Engineer: The binder covers an exposed strand and a neighbouring helix on the target, a PaaX-like Cas2-like domain-containing protein from the Parcubacteria group.

Target: MAKTSRDAHKHIRELSEFFRDGKEIALEIVEEFINQYKRKKYLRQSLERLTARGFLKTKDGKISPTKEGLRFFRRHMKNKMTAIPKEGKWYLISFDIPVKLNSKRVALRRLLRDFNFYPFQKSVWIGPEPLSAEVWEFIVENKLEKFCRPMFVEILE

Starting minibinder: QKKKIRLRVYGFIPIDELFKNFFLFKRNFREAYSKTKDPKEREKLLKFYERTLKIYQKRYEYLKKNPEESLKGKYIVEIDPNGEIKYIEKIQ

The predicted pose of the binder on its target:
């Protein structure tokens, strides 16, 4: 049992790093990671619970997330980094994605909405929290990083 | 109604740089690992990946405790309805 809710969040966060990209991972790599921790018993229990909940599956010595697991692990990364919120301060992303990559721009907009970003101006979106790891993963995997400009702002008018 | 909006931009955003650099690292690691055949070299890559994960996690925990680093550098900008950004002035 995790001793606190903070401890439980830490164990899930540590495991989420292995599973958020959806790829198969050899069990020995996951076991090696777990064995490095002082609280390896709790990490191993978390792995078992995630599998029982249908978030992970194993086959042929490899472990991978299910569709439901991917959503769960990506959601936990969303809460992993938090800037100190102050009244009137917001996170923006400006993106200038070429027309020929329109399908990626549409996908990015949908993903931004899933992580509490909303349209502010044309191709400028605003949210109360930093861009999530999931959004950055999408940006980098689709080679969009050079078209995206994140900003931390205070609205003056 | 969309119009020109003025913003005070706090410049450096270490958390965004952390995430961007981490996923760039993962992309590069995936490519290198897929092209490496020698078992000894594959093991070295896995150990490097694990050490690098720890470094990024440590940096993340540091940034959570030290949010003032995201407040360095200030600009006044203007964003028009088309999303064009114009720098007006630098504020210390």

Analyst: The binder's first strand pairs with target residues F152 to L156, and its first helix lies along the target helix bearing W136 and V140. All structures and outcomes here are computed, not measured. Each step alters the template, the best binder so far.

Engineer: Binder I15, in the first helix, touches target P130; Y60, in the second, has no steady target partner. Statement: I15→M with Y60→D would impair recognition. True?

Analyst: True, predicted recognition is badly impaired. No reliable pose emerges, so contacts cannot show which swap is responsible.

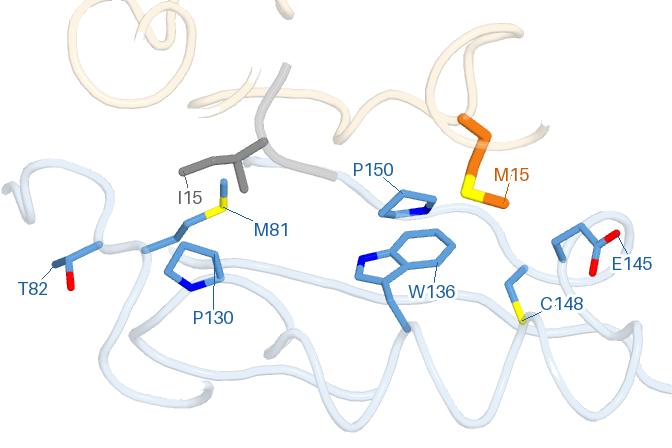
I15→M on the earlier pose, old side chain gray and new orange, with target residues including P130 and W136 in blue. These views use one predicted model apiece and draw its polar contacts as dashes; the text follows the consensus of the predictions, so the two can differ.

Engineer: Binder F23, in the first helix, rests against target A133, W136, E137 and V140. Would F23→N hurt how the binder sticks?

Analyst: Yes, it's predicted to hurt greatly. Asparagine holds none of those contacts, and the pose shifts. It is probably too small and polar for this largely hydrophobic patch.

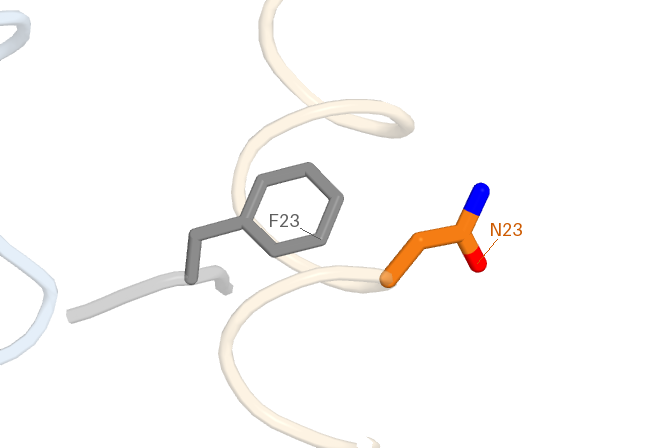
F23→N, with the old binder laid onto the new pose.

Engineer: The binder's strand residue L7 meets target V153 and I155, and its helix residue K20 meets target W136. True or false: L7→Y with K20→V would cost binding.

Analyst: True, predicted binding falls. V20 still touches W136, while tyrosine adds target L92, F120 and a hydrogen bond to Q121. Binder K3 loses its own Q121 bond, so the ring may crowd the site, though either swap could be responsible.

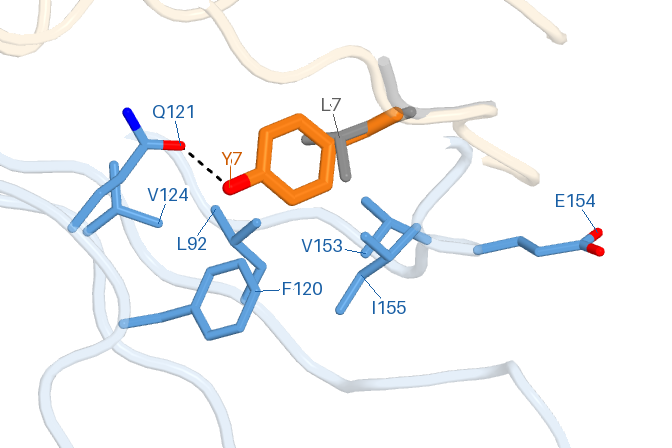
L7→Y among target L92, F120, Q121, V153 and I155.

Engineer: K54, in the binder's second helix, makes no lasting target contact. In which direction does K54→L push binding?

Analyst: Nowhere; predicted binding stays put. Leucine also finds no partner, presumably lying outside the interface. The template keeps lysine.

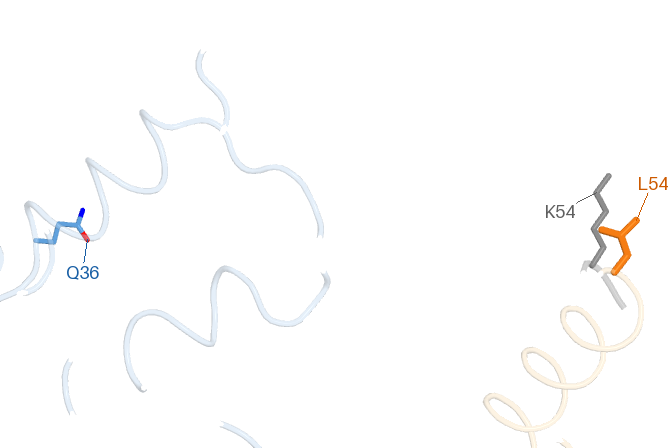
K54→L with target Q36.

Engineer: Binder R27, in the first helix, lies against target V140, hydrogen-bonds to its backbone and forms a salt bridge with E145. Which binds more tightly, the R27→Q variant or the template?

Analyst: The template, by a wide predicted margin. Glutamine only grazes target V140, E141 and K143, probably lacking the reach and charge for arginine's bonds.

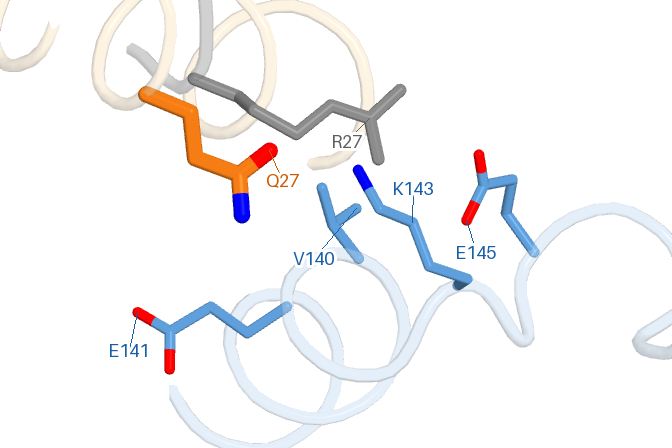
R27→Q with target V140, E141, K143 and E145.

Engineer: Might R27→I, at that same site, make a weaker binder when paired with F22→L? Nearby binder F22 has no stable target contact.

Analyst: Yes, a far weaker one in the prediction. Isoleucine touches only target E141, L22 stays unengaged, and the pose moves. Losing arginine's polar bonds is again plausible, though not isolated here.

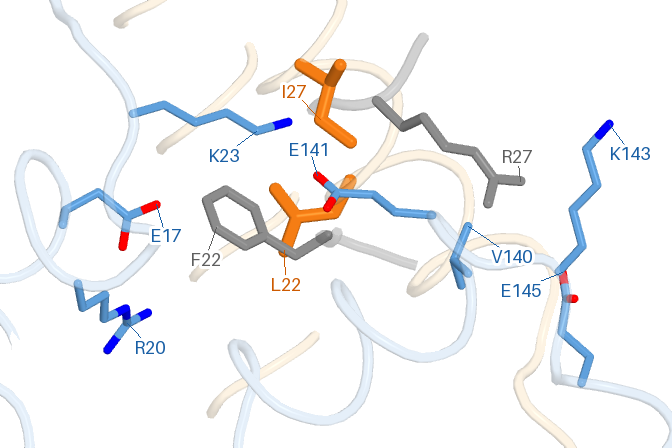
R27→I and F22→L, with target residues including V140, E141 and E145.

Engineer: Binder L7 contacts target V153 and I155; F19, in the first helix, contacts target S132, A133 and W136. Statement: L7→A with F19→H would impair recognition. True?

Analyst: Not true; predicted recognition improves, and both swaps enter the template. Alanine keeps I155, histidine keeps A133 and W136, and binder I5 now reaches I155. Smaller side chains may ease the fit, but neither swap earns the credit alone.

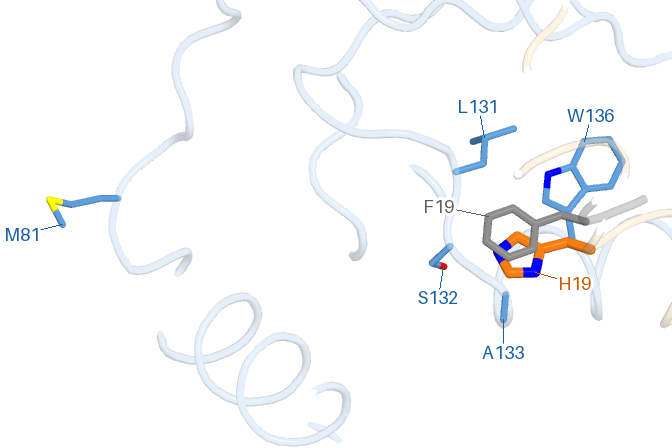
F19→H with target S132, A133 and W136.

Engineer: Binder F23 still covers the target patch from A133 to V140. Would F23→S hurt binding?

Analyst: Yes, it's expected to hurt severely. Serine loses the whole patch, suggesting again that a small polar group cannot replace the ring.

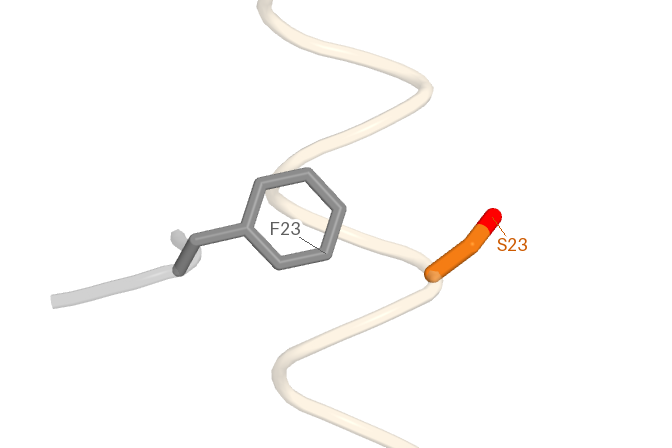
F23→S, with the old binder laid onto the new pose.

Engineer: F23→L changes that same ring, and L71→M changes a binder loop residue touching target F152. True or false: together they would cost binding.

Analyst: True, the predicted loss is large. L23 retains target W136, E137 and V140 but misses A133, and methionine leaves F152. Either loss could matter.

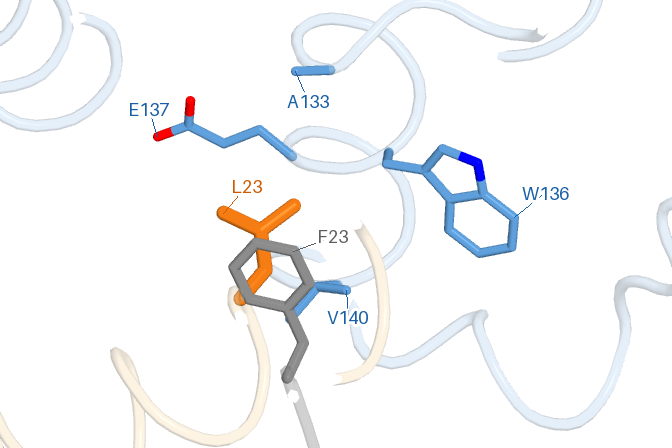
F23→L with target A133, W136, E137 and V140.

Engineer: I13, in the loop after the binder's first strand, contacts target Y91, P150, M151 and F152. Which way does I13→L push binding?

Analyst: Upward, in the prediction, so it joins the template. Leucine touches target Y91, P130 and F152, and binder G11 gains a backbone hydrogen bond with F152. Moving the side chain's branch outward may let the strands pair further.

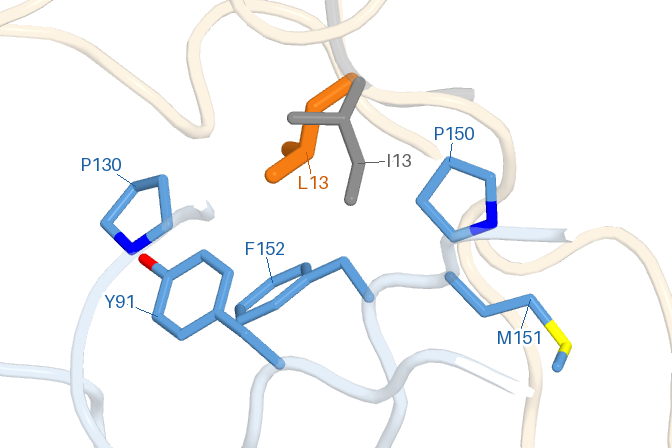
I13→L with target Y91, P130, P150, M151 and F152.

Engineer: Binder D16, early in the first helix, hydrogen-bonds to target W136 and touches P150. Which binds more tightly, the D16→V variant or the template?

Analyst: The template is predicted to, by far. Valine touches both residues, but its side chain cannot hydrogen-bond, the likely problem. Binder G11 also loses its new backbone bond.

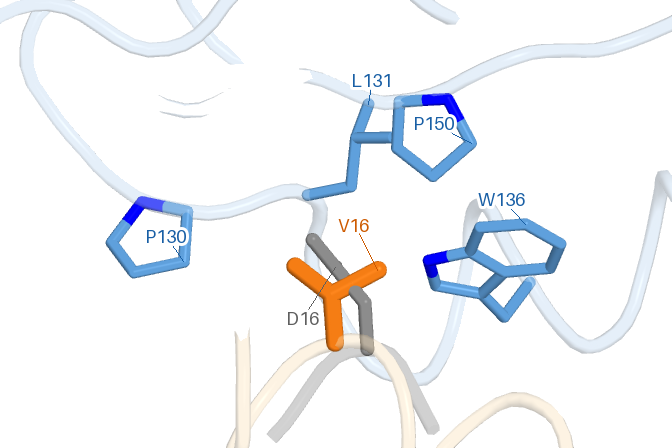
D16→V with target P130, L131, W136 and P150.

Engineer: Binder R6 pairs its backbone with target L156 and touches E157; E89, on the binder's third strand, has no steady partner. Might R6→K with E89→K weaken binding?

Analyst: It is predicted to be equivalent, and neither swap is kept. K6 preserves those contacts and adds a salt bridge to E157, while K89 remains unengaged. The contacts don't explain why that bridge brings no gain.

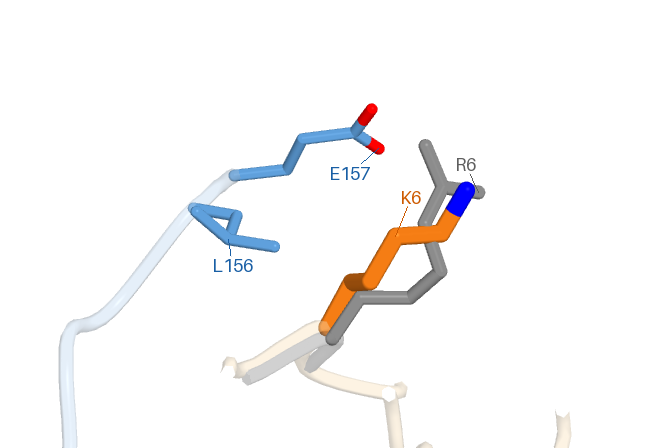
R6→K with target L156 and E157.

Engineer: On the binder's first strand, I5 touches target F120 and I155. Y10 touches target K89, F152 and V153, hydrogen-bonding to F152 and E154. Statement: I5→V with Y10→H would impair recognition. True?

Analyst: Not true; predicted recognition stays steady, and the template stands. Valine adds target I84. Histidine loses K89 but keeps both hydrogen bonds, which may be enough.

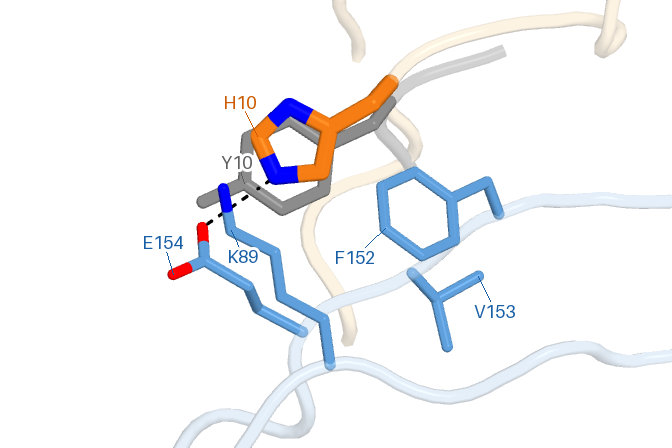
Y10→H with target K89, F152, V153 and E154.

Engineer: Binder I5 still meets target F120 and I155, and loop residue F12 leans on target P150. Would I5→V with F12→V hurt how the binder sticks?

Analyst: No, it's predicted to help, and the template takes both. V5 keeps its partners, V12 merely brushes P150, and binder K2 gains a hydrogen bond to the target's F120 backbone. The strand may settle better, though neither swap is tested alone.

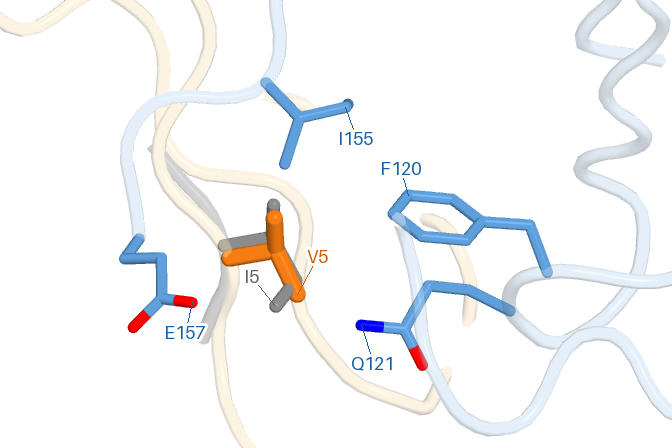
I5→V with target F120, Q121, I155 and E157.

Engineer: Binder K20 now lies against target W136 and E145. True or false: K20→R would cost binding.

Analyst: False; predicted binding is retained. Arginine touches only W136, where either long, positive side chain seems adequate. Lysine stays.

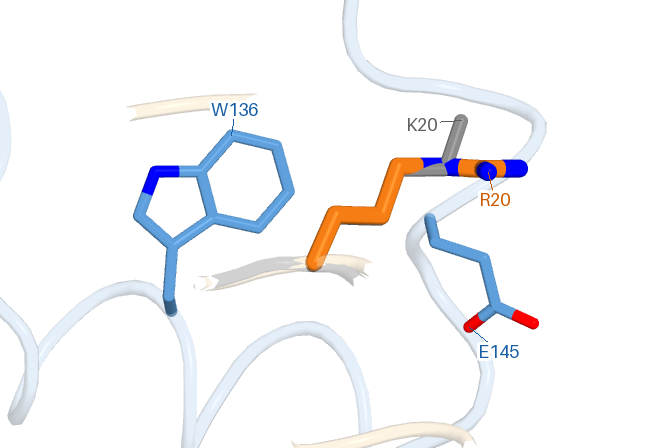
K20→R with target W136 and E145.

Engineer: Binder R6 and G11 pair their backbones with target L156 and F152, respectively. In which direction does R6→Q with G11→P push binding?

Analyst: Downward, in the prediction. Glutamine keeps its bond, but proline only skims target P150 and M151, and binder K2 and K3 lose their hydrogen bonds. Proline lacks a backbone NH for strand pairing, making it the likelier cause.

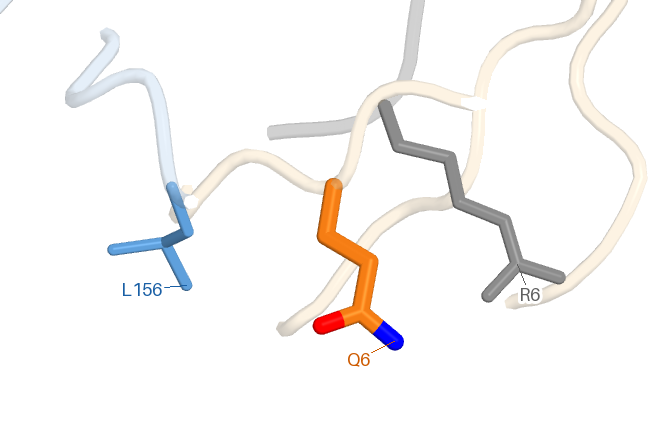
R6→Q with target L156.

Engineer: Binder R8 holds target E154 by backbone pairing and a salt bridge, while F23 sits on the target helix. Which binds more tightly, the template or R8→Q with F23→R?

Analyst: The template, with much stronger predicted binding. Glutamine keeps the pairing and touches target L156 but loses the bridge; R23 finds no lasting contact. Earlier swaps suggest the missing ring matters, though both changes may contribute.

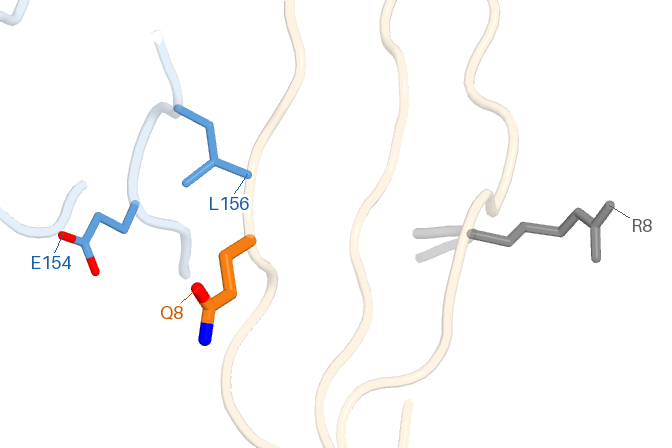
R8→Q with target E154 and L156.

Engineer: Binder L24, in the first helix, touches target V140 and E145. I wonder whether L24→I makes a weaker binder.

Analyst: Not weaker, just equivalent as modelled. Isoleucine loses E145 but keeps V140, perhaps the more useful contact for a hydrophobic residue. Leucine stays.

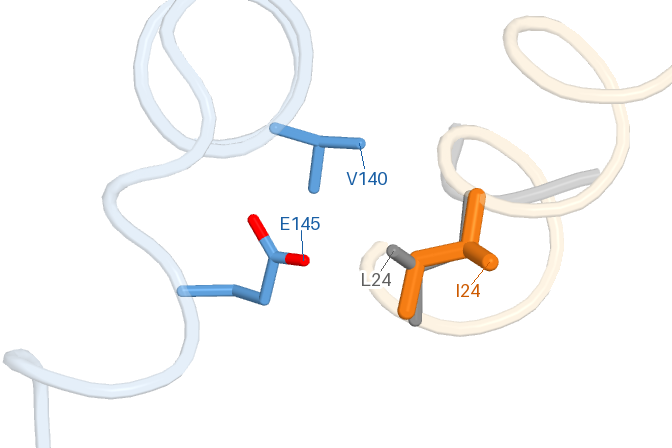
L24→I with target V140 and E145.

Engineer: Which design comes out best?

Analyst: The template carrying I5→V, L7→A, F12→V, I13→L and F19→H, predicted to bind far better than the start.

Its sequence: QKKKVRARVYGVLPIDELHKNFFLFKRNFREAYSKTKDPKEREKLLKFYERTLKIYQKRYEYLKKNPEESLKGKYIVEIDPNGEIKYIEKIQ

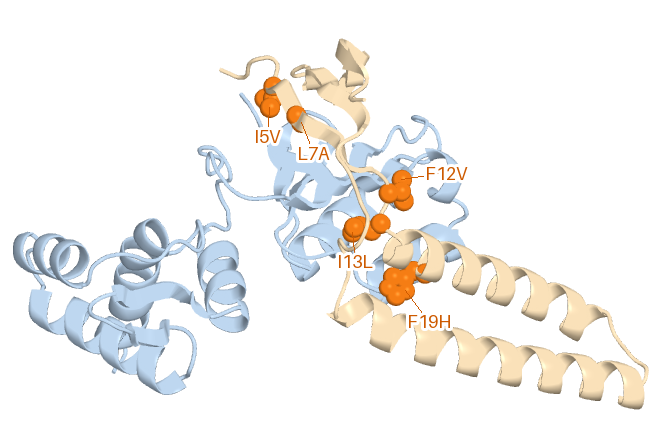
The final complex, target pale blue and binder pale orange, with changed side chains as orange spheres.

Engineer: What does this target want from a binder?

Analyst: On the binder's helix, the predictions favor three anchors: aspartate at 16 to hydrogen-bond with target W136, phenylalanine at 23 to cover the patch around W136 and V140, and arginine at 27 to reach the V140 backbone and E145.

Along the target strand, they favor unbroken backbone pairing through binder positions 6, 8, 10 and 11, followed by leucine at 13. Smaller side chains at 5, 7, 12 and 19 also fit, though that evidence comes from paired swaps. Positions 20 and 24 tolerate conservative changes.

They argue against stripping the polar groups from 16 or 27 or the ring from 23 and, less certainly, against a bulky residue at 7 or proline at 11.